Scientist: The target is small ribosomal subunit protein bS16 from Similichlamydia: MALKIRLRQQGQRNRKVYRFVVADARCPREGRYIECLGWYNPFAVGSQLEFVLSEEKTLYWLEKGAQPTESFLNFLNKSAPAAVQLLEARRSLRARKRKEERRRSATRRKAGA

The starting nanobody, numbered sequentially along its chain, is: QVQLVESGGGSVQAGGSLRLSCAASGTISGIDRMGWFRQAPGKEREGVAALYIRDGRPYYADSVKGRFTVSLDNAKNTVYLQMNSLKPEDTALYYCAAQVIYYGDDDDVTMTMYWGQGTQVTVSA

Every structure and binding outcome here comes from computation rather than experiment.

What does Y52L+R57W do in the binder's CDR2?

Colleague: Predicted binding is weaker. In the starting design, binder Tyr52 rests against target Asn14, while binder Arg57 only grazes target Asn14 and Arg15. The variant has no reliable pose, so its contacts are unknown. Losing the ring or adding a bulky tryptophan may suit this polar loop poorly, but the two effects cannot be separated. The starting design remains the parent, the best so far and the base for the next variant.

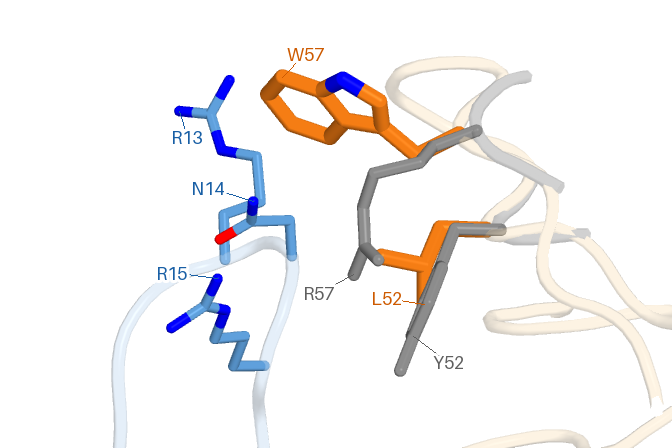
Y52L+R57W is shown near target Arg13, Asn14 and Arg15, with old side chains gray, new ones orange and target residues blue. Each close-up shows one of several predicted models, with close polar atoms joined by dashes; the text goes by what most predictions agree on, which may be fewer bonds.

Scientist: What about M113R, in CDR3?

Colleague: It is predicted to be harmless, with no clear gain. Binder Met113 lies against target Pro42 and Phe43, whereas arginine hydrogen-bonds to the Pro42 backbone. Among other shifts, binder Asp107 gains a salt bridge with target Arg29, and binder Val109 loses its backbone hydrogen bond with target Leu7. Gains and losses plausibly cancel, and the parent keeps methionine.

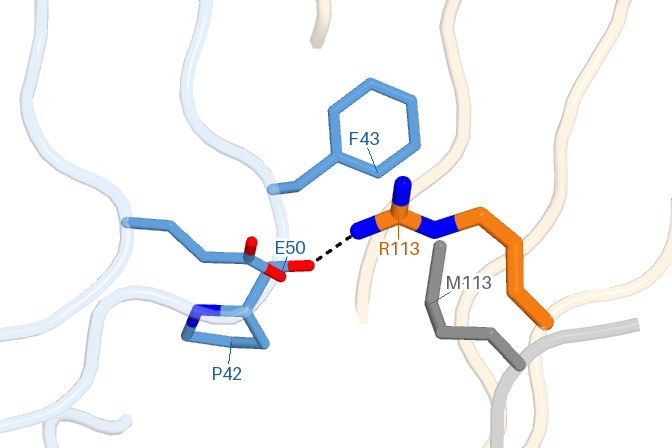
M113R is shown with target Pro42, Phe43 and Glu50.

Scientist: How does R33S fare in CDR1?

Colleague: The modelled interface deteriorates sharply. Binder Arg33 hydrogen-bonds to target Asn41 and leans on target Phe43, jobs suited to a long side chain with a polar tip. Serine is probably too short for either, although the variant cannot be placed with confidence. Arg33 stays.

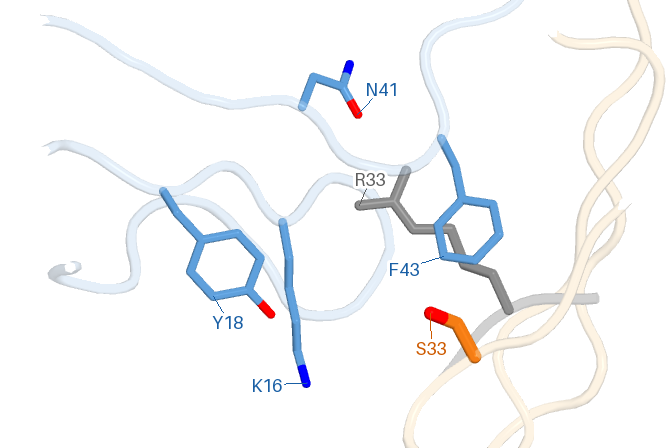
R33S appears beside target Lys16, Tyr18, Asn41 and Phe43.

Scientist: And Q99Y, in CDR3?

Colleague: Predicted binding is much weaker. Binder Gln99 is another neighbor of target Phe43. Aromatic rings often pair well, but they need room, and tyrosine may be too large or rigid for this spot. No trustworthy pose emerges to confirm that.

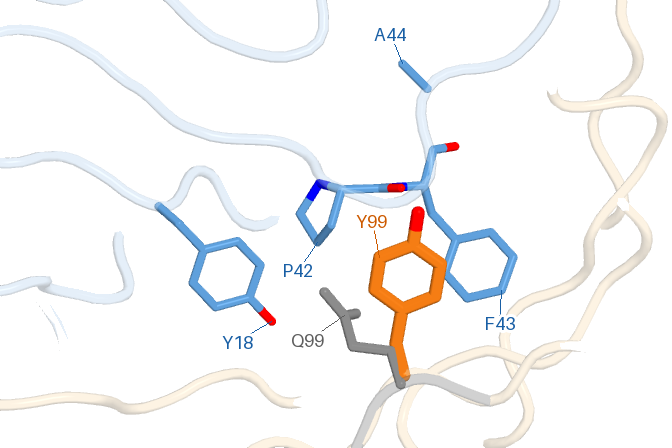
Q99Y is overlaid on the parent's pose, with target Tyr18, Pro42, Phe43 and Ala44.

Scientist: What happens with G35A+Y52I, spanning CDR1 and CDR2?

Colleague: The pair is predicted to be very harmful. Binder Gly35 sits just within reach of target Phe43, and binder Tyr52 meets target Asn14. An added methyl might crowd the phenylalanine, or branched isoleucine might be a poor replacement for a flat ring. The variant's placement is uncertain, and either substitution could be responsible.

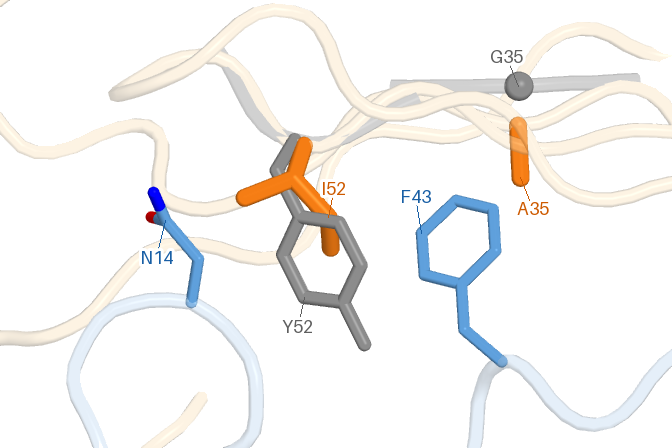
G35A+Y52I is laid onto the parent's pose beside target Asn14 and Phe43.

Scientist: And G35Y+Y52Q at the same positions?

Colleague: Again the modelled interface deteriorates badly, leaving no dependable pose. Tyrosine puts a large ring where the binder had no side chain next to target Phe43, while glutamine removes the ring beside target Asn14. Crowding at binder position 35 would fit both variants, but each also replaces Tyr52, so that remains an inference.

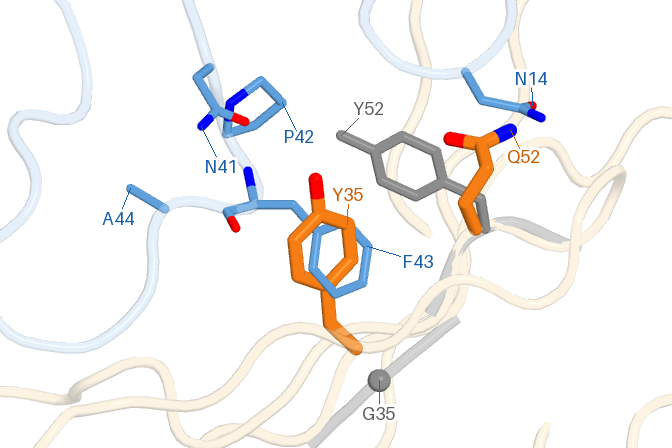
G35Y+Y52Q is superimposed on the parent's pose with target Asn14, Asn41, Pro42, Phe43 and Ala44.

Scientist: What comes of A50G+D108H, in CDR2 and CDR3?

Colleague: Predicted binding is far weaker. Binder Ala50 touches target Phe43. Binder Asp108 lies against target Arg6 and Thr69, hydrogen-bonding to Thr69 and the target's Leu7 backbone. Glycine removes a packing methyl, and histidine replaces a compact carboxylate with a larger, mostly neutral ring. Either patch could suffer, and the model cannot settle on a bound arrangement.

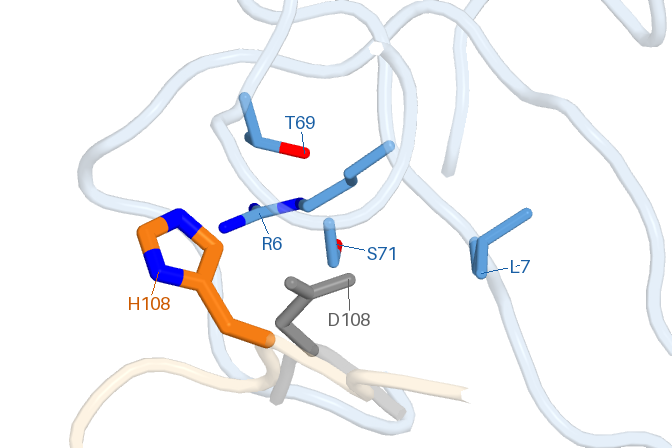
The D108H substitution is shown with target Arg6, Leu7, Thr69 and Ser71.

Scientist: What does Y59L do in CDR2?

Colleague: It is predicted to be very harmful. Binder Tyr59 hydrogen-bonds to the backbone of target Phe43 and presses against target Val45. Leucine is hydrophobic too, but shorter and without a hydroxyl. With no reliable pose to inspect, lost reach and hydrogen bonding are the likely explanation.

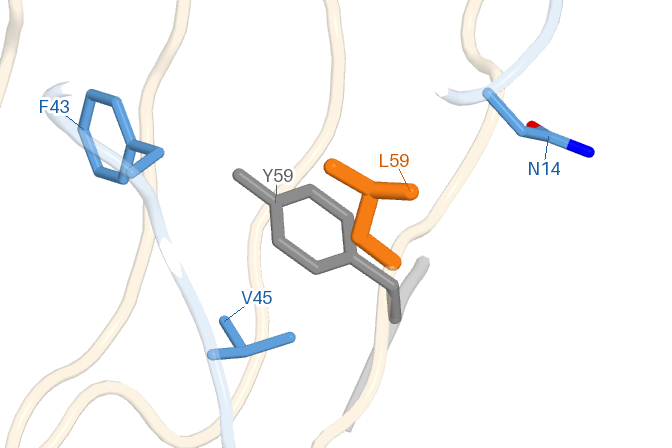
Y59L appears with target Asn14, Phe43 and Val45.

Scientist: How about D55S+R57S, also in CDR2?

Colleague: The modelled interface deteriorates greatly. Binder Asp55 touches and hydrogen-bonds to target Asn14, while binder Arg57 skims the same loop. Two serines shorten both side chains and remove both charges. Losing an acid near the target's basic residues could matter, but the variant's pose is unresolved and neither change is isolated. The parent is still the starting design.

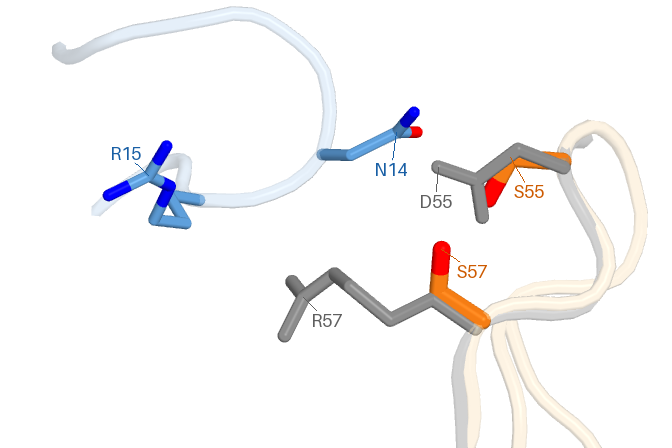
D55S+R57S is overlaid on the parent's pose near target Asn14 and Arg15.

Scientist: What is the result of Q99L, in CDR3?

Colleague: Predicted binding is stronger. Where glutamine meets target Phe43, binder Leu99 covers both Phe43 and its neighbor Pro42, and binder Met111 gains contact with target Leu7. Leucine is close to glutamine in size but nonpolar, which plausibly suits these two rings without the bulk of the earlier tyrosine. This variant becomes the parent.

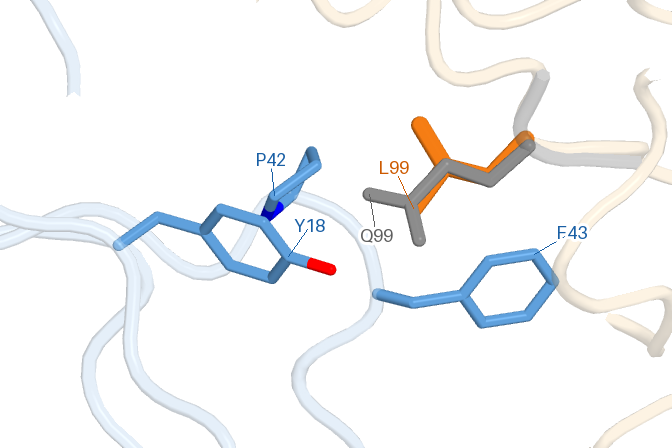
Q99L is shown beside target Tyr18, Pro42 and Phe43.

Scientist: On that parent, what does Y59M do?

Colleague: It is predicted to be harmful. Methionine loses the tyrosine's hydrogen bond to the target's Phe43 backbone and only brushes target Val45. Binder Asp55 picks up a hydrogen bond to target Asn14, apparently too little to compensate. A flexible nonpolar chain seems to do neither of the tyrosine's jobs well.

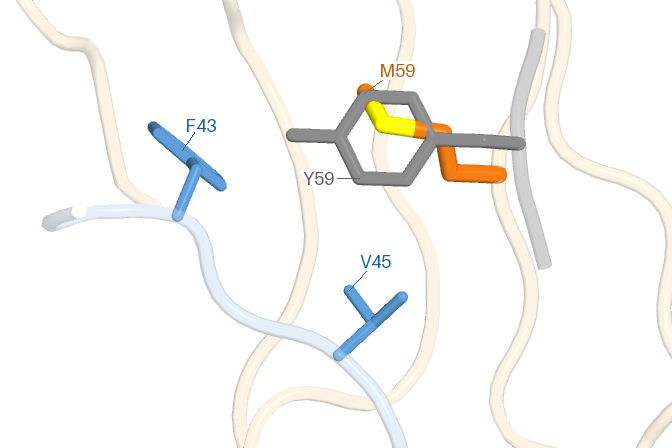
Y59M is drawn with target Phe43 and Val45.

Scientist: And A97R, at the start of CDR3?

Colleague: Predicted binding becomes much weaker. Binder Ala97 offers a small methyl group to target Phe43. Arginine would probably force bulk and charge into that snug, nonpolar space, though no credible pose is available to show it. Alanine stays.

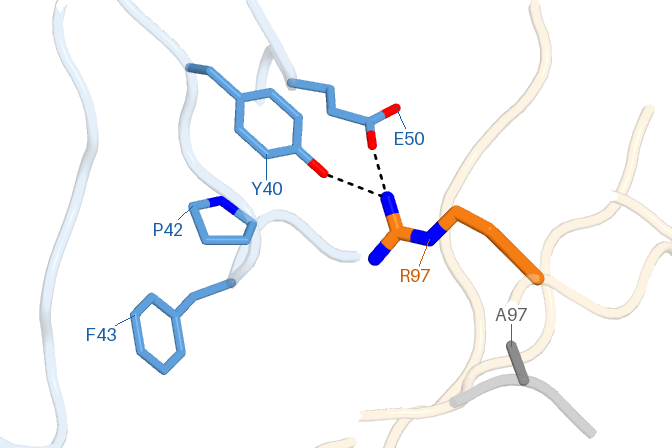
A97R appears with target Tyr40, Pro42, Phe43 and Glu50.

Scientist: How does Y59W compare with the parent?

Colleague: The modelled interface deteriorates severely, and the binder's placement becomes uncertain. Tryptophan is aromatic, but wider than tyrosine, with its hydrogen-bond donor in a different position. It may be unable to reach the target's Phe43 backbone while fitting against target Val45. Aromatic character alone appears insufficient.

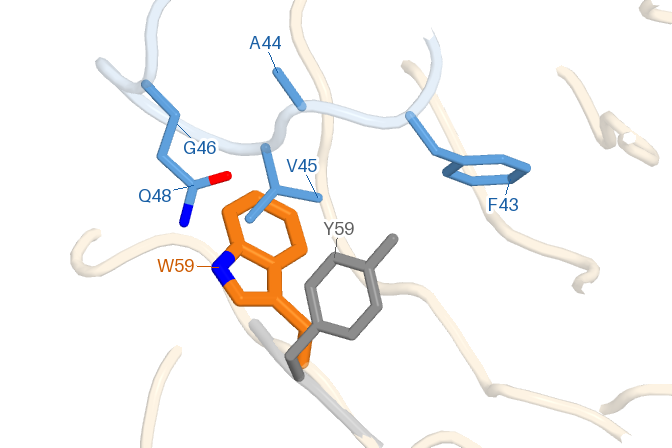
Y59W is laid onto the parent's pose with target Phe43, Ala44, Val45, Gly46 and Gln48.

Scientist: What about Y59Q+L99R?

Colleague: Together they are predicted to be very harmful. Glutamine can hydrogen-bond, but lacks the ring that binder Tyr59 sets against target Val45. Arginine brings charge where binder Leu99 meets target Pro42 and Phe43. Either could disrupt the fit around this loop, and no convincing pose results. The parent still carries only Q99L.

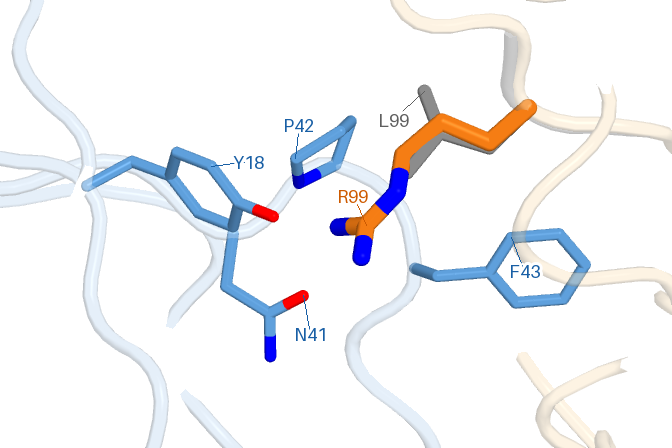
L99R is overlaid on the parent's pose with target Tyr18, Asn41, Pro42 and Phe43.

Scientist: What happens with R57S+T110L, in CDR2 and CDR3?

Colleague: The modelled interface improves. Binder Arg57 rests on target Asn14 in this parent, whereas serine hydrogen-bonds to target Arg15. Binder Thr110 hardly reaches target Ser71, whereas leucine settles against Glu70 and Ser71 in a target helix. Hydrogen bonding to Ser71 also shifts from binder Val109 to Asp108.

Less positive charge near a basic loop and fuller contact with the helix could both help, so neither substitution gets sole credit. Since Ser57 is tolerated here, losing binder Asp55 looks the likelier problem in D55S+R57S, though the backgrounds differ. Both new substitutions join Q99L in the parent.

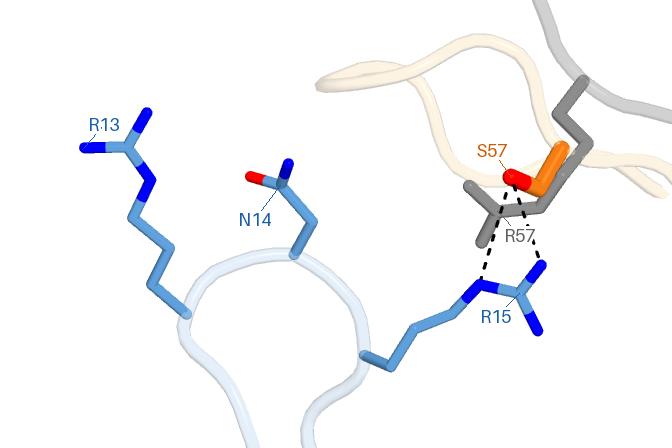
R57S is shown with target Arg13, Asn14 and Arg15.

Scientist: How does Y52K+D55T fare in CDR2?

Colleague: Predicted binding is far weaker. In the current parent, binder Tyr52 lies against target Arg15, while binder Asp55 forms a salt bridge with that arginine and touches target Asn14. Adding lysine and removing an acid may repel the target's Arg13, Arg15 and Lys16. That is an inference, as the variant has no reliable pose, and neither change is kept.

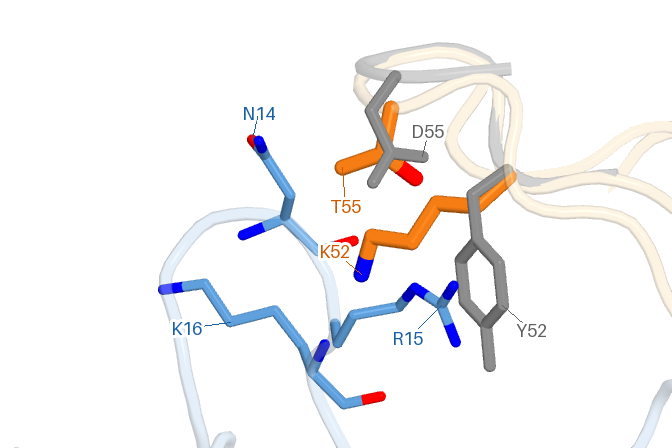
Y52K+D55T is superimposed on the parent's pose near target Asn14, Arg15 and Lys16.

Scientist: And M111P, in CDR3?

Colleague: It is predicted to be helpful, and it is carried forward. Proline keeps methionine's contacts with target Leu7, Tyr18 and Tyr40 but gives up Pro42. The backbone of binder Val109 regains its hydrogen bond to target Ser71, while binder Tyr103 loses one to target Gln9. These contacts do not clearly explain the gain. Proline may help by restraining CDR3 in a suitable shape.

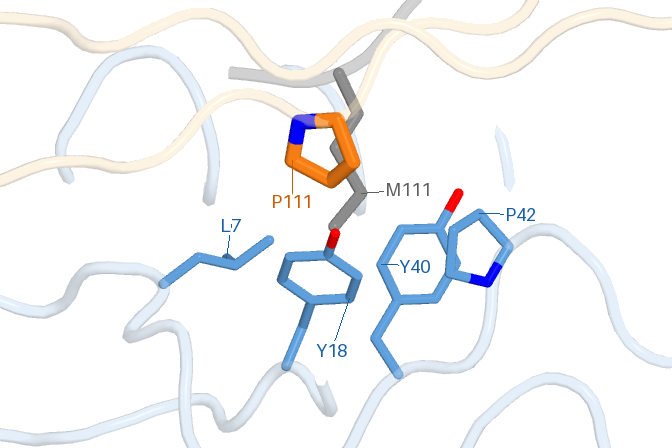
M111P appears with target Leu7, Tyr18, Tyr40 and Pro42.

Scientist: Which design is best overall?

Colleague: The one carrying R57S+Q99L+T110L+M111P. Its predicted binding is much stronger than the starting design's, although confidence in the modelled interface is only moderate.

Its sequence is: QVQLVESGGGSVQAGGSLRLSCAASGTISGIDRMGWFRQAPGKEREGVAALYIRDGSPYYADSVKGRFTVSLDNAKNTVYLQMNSLKPEDTALYYCAALVIYYGDDDDVLPTMYWGQGTQVTVSA

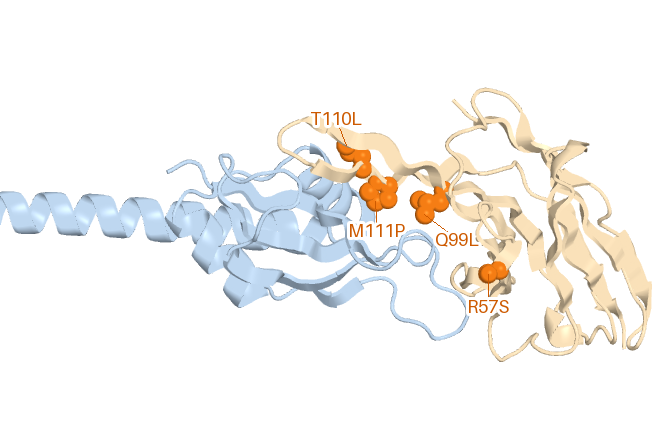
The whole final complex shows the target in pale blue and the binder in pale orange, with side chains changed from the start as orange spheres.

Scientist: What does this target want from a binder?

Colleague: The predictions favor a close fit around target Phe43, supplied by binder Arg33, Phe37, Ala50, Ala97, Leu99 and Met113. They prefer long arginine to serine at 33, small alanine to arginine at 97, and a medium nonpolar side chain at 99. Keeping binder Gly35 and Ala50 looks prudent, though both change only in paired substitutions. Binder Tyr59 combines a hydrogen bond to the target backbone with contact on target Val45, and leucine, methionine and tryptophan all fall short of it.

Along CDR3, the favored model pairs binder Asp106 and Asp107 with target Lys4 and Arg29, while binder Asp108 and Val109 hydrogen-bond to the target's Leu7 backbone. It places binder Leu110 against the target helix and Pro111 against target Leu7, Tyr18 and Tyr40. Near the target's basic Arg13 to Lys16 loop, the predictions favor keeping binder Tyr52 and Asp55 and accept a small polar residue at 57, again on evidence from pairs.

They argue against adding bulk or charge at the tight positions around target Phe43, replacing binder Tyr59, or making CDR2 more positive opposite that basic loop.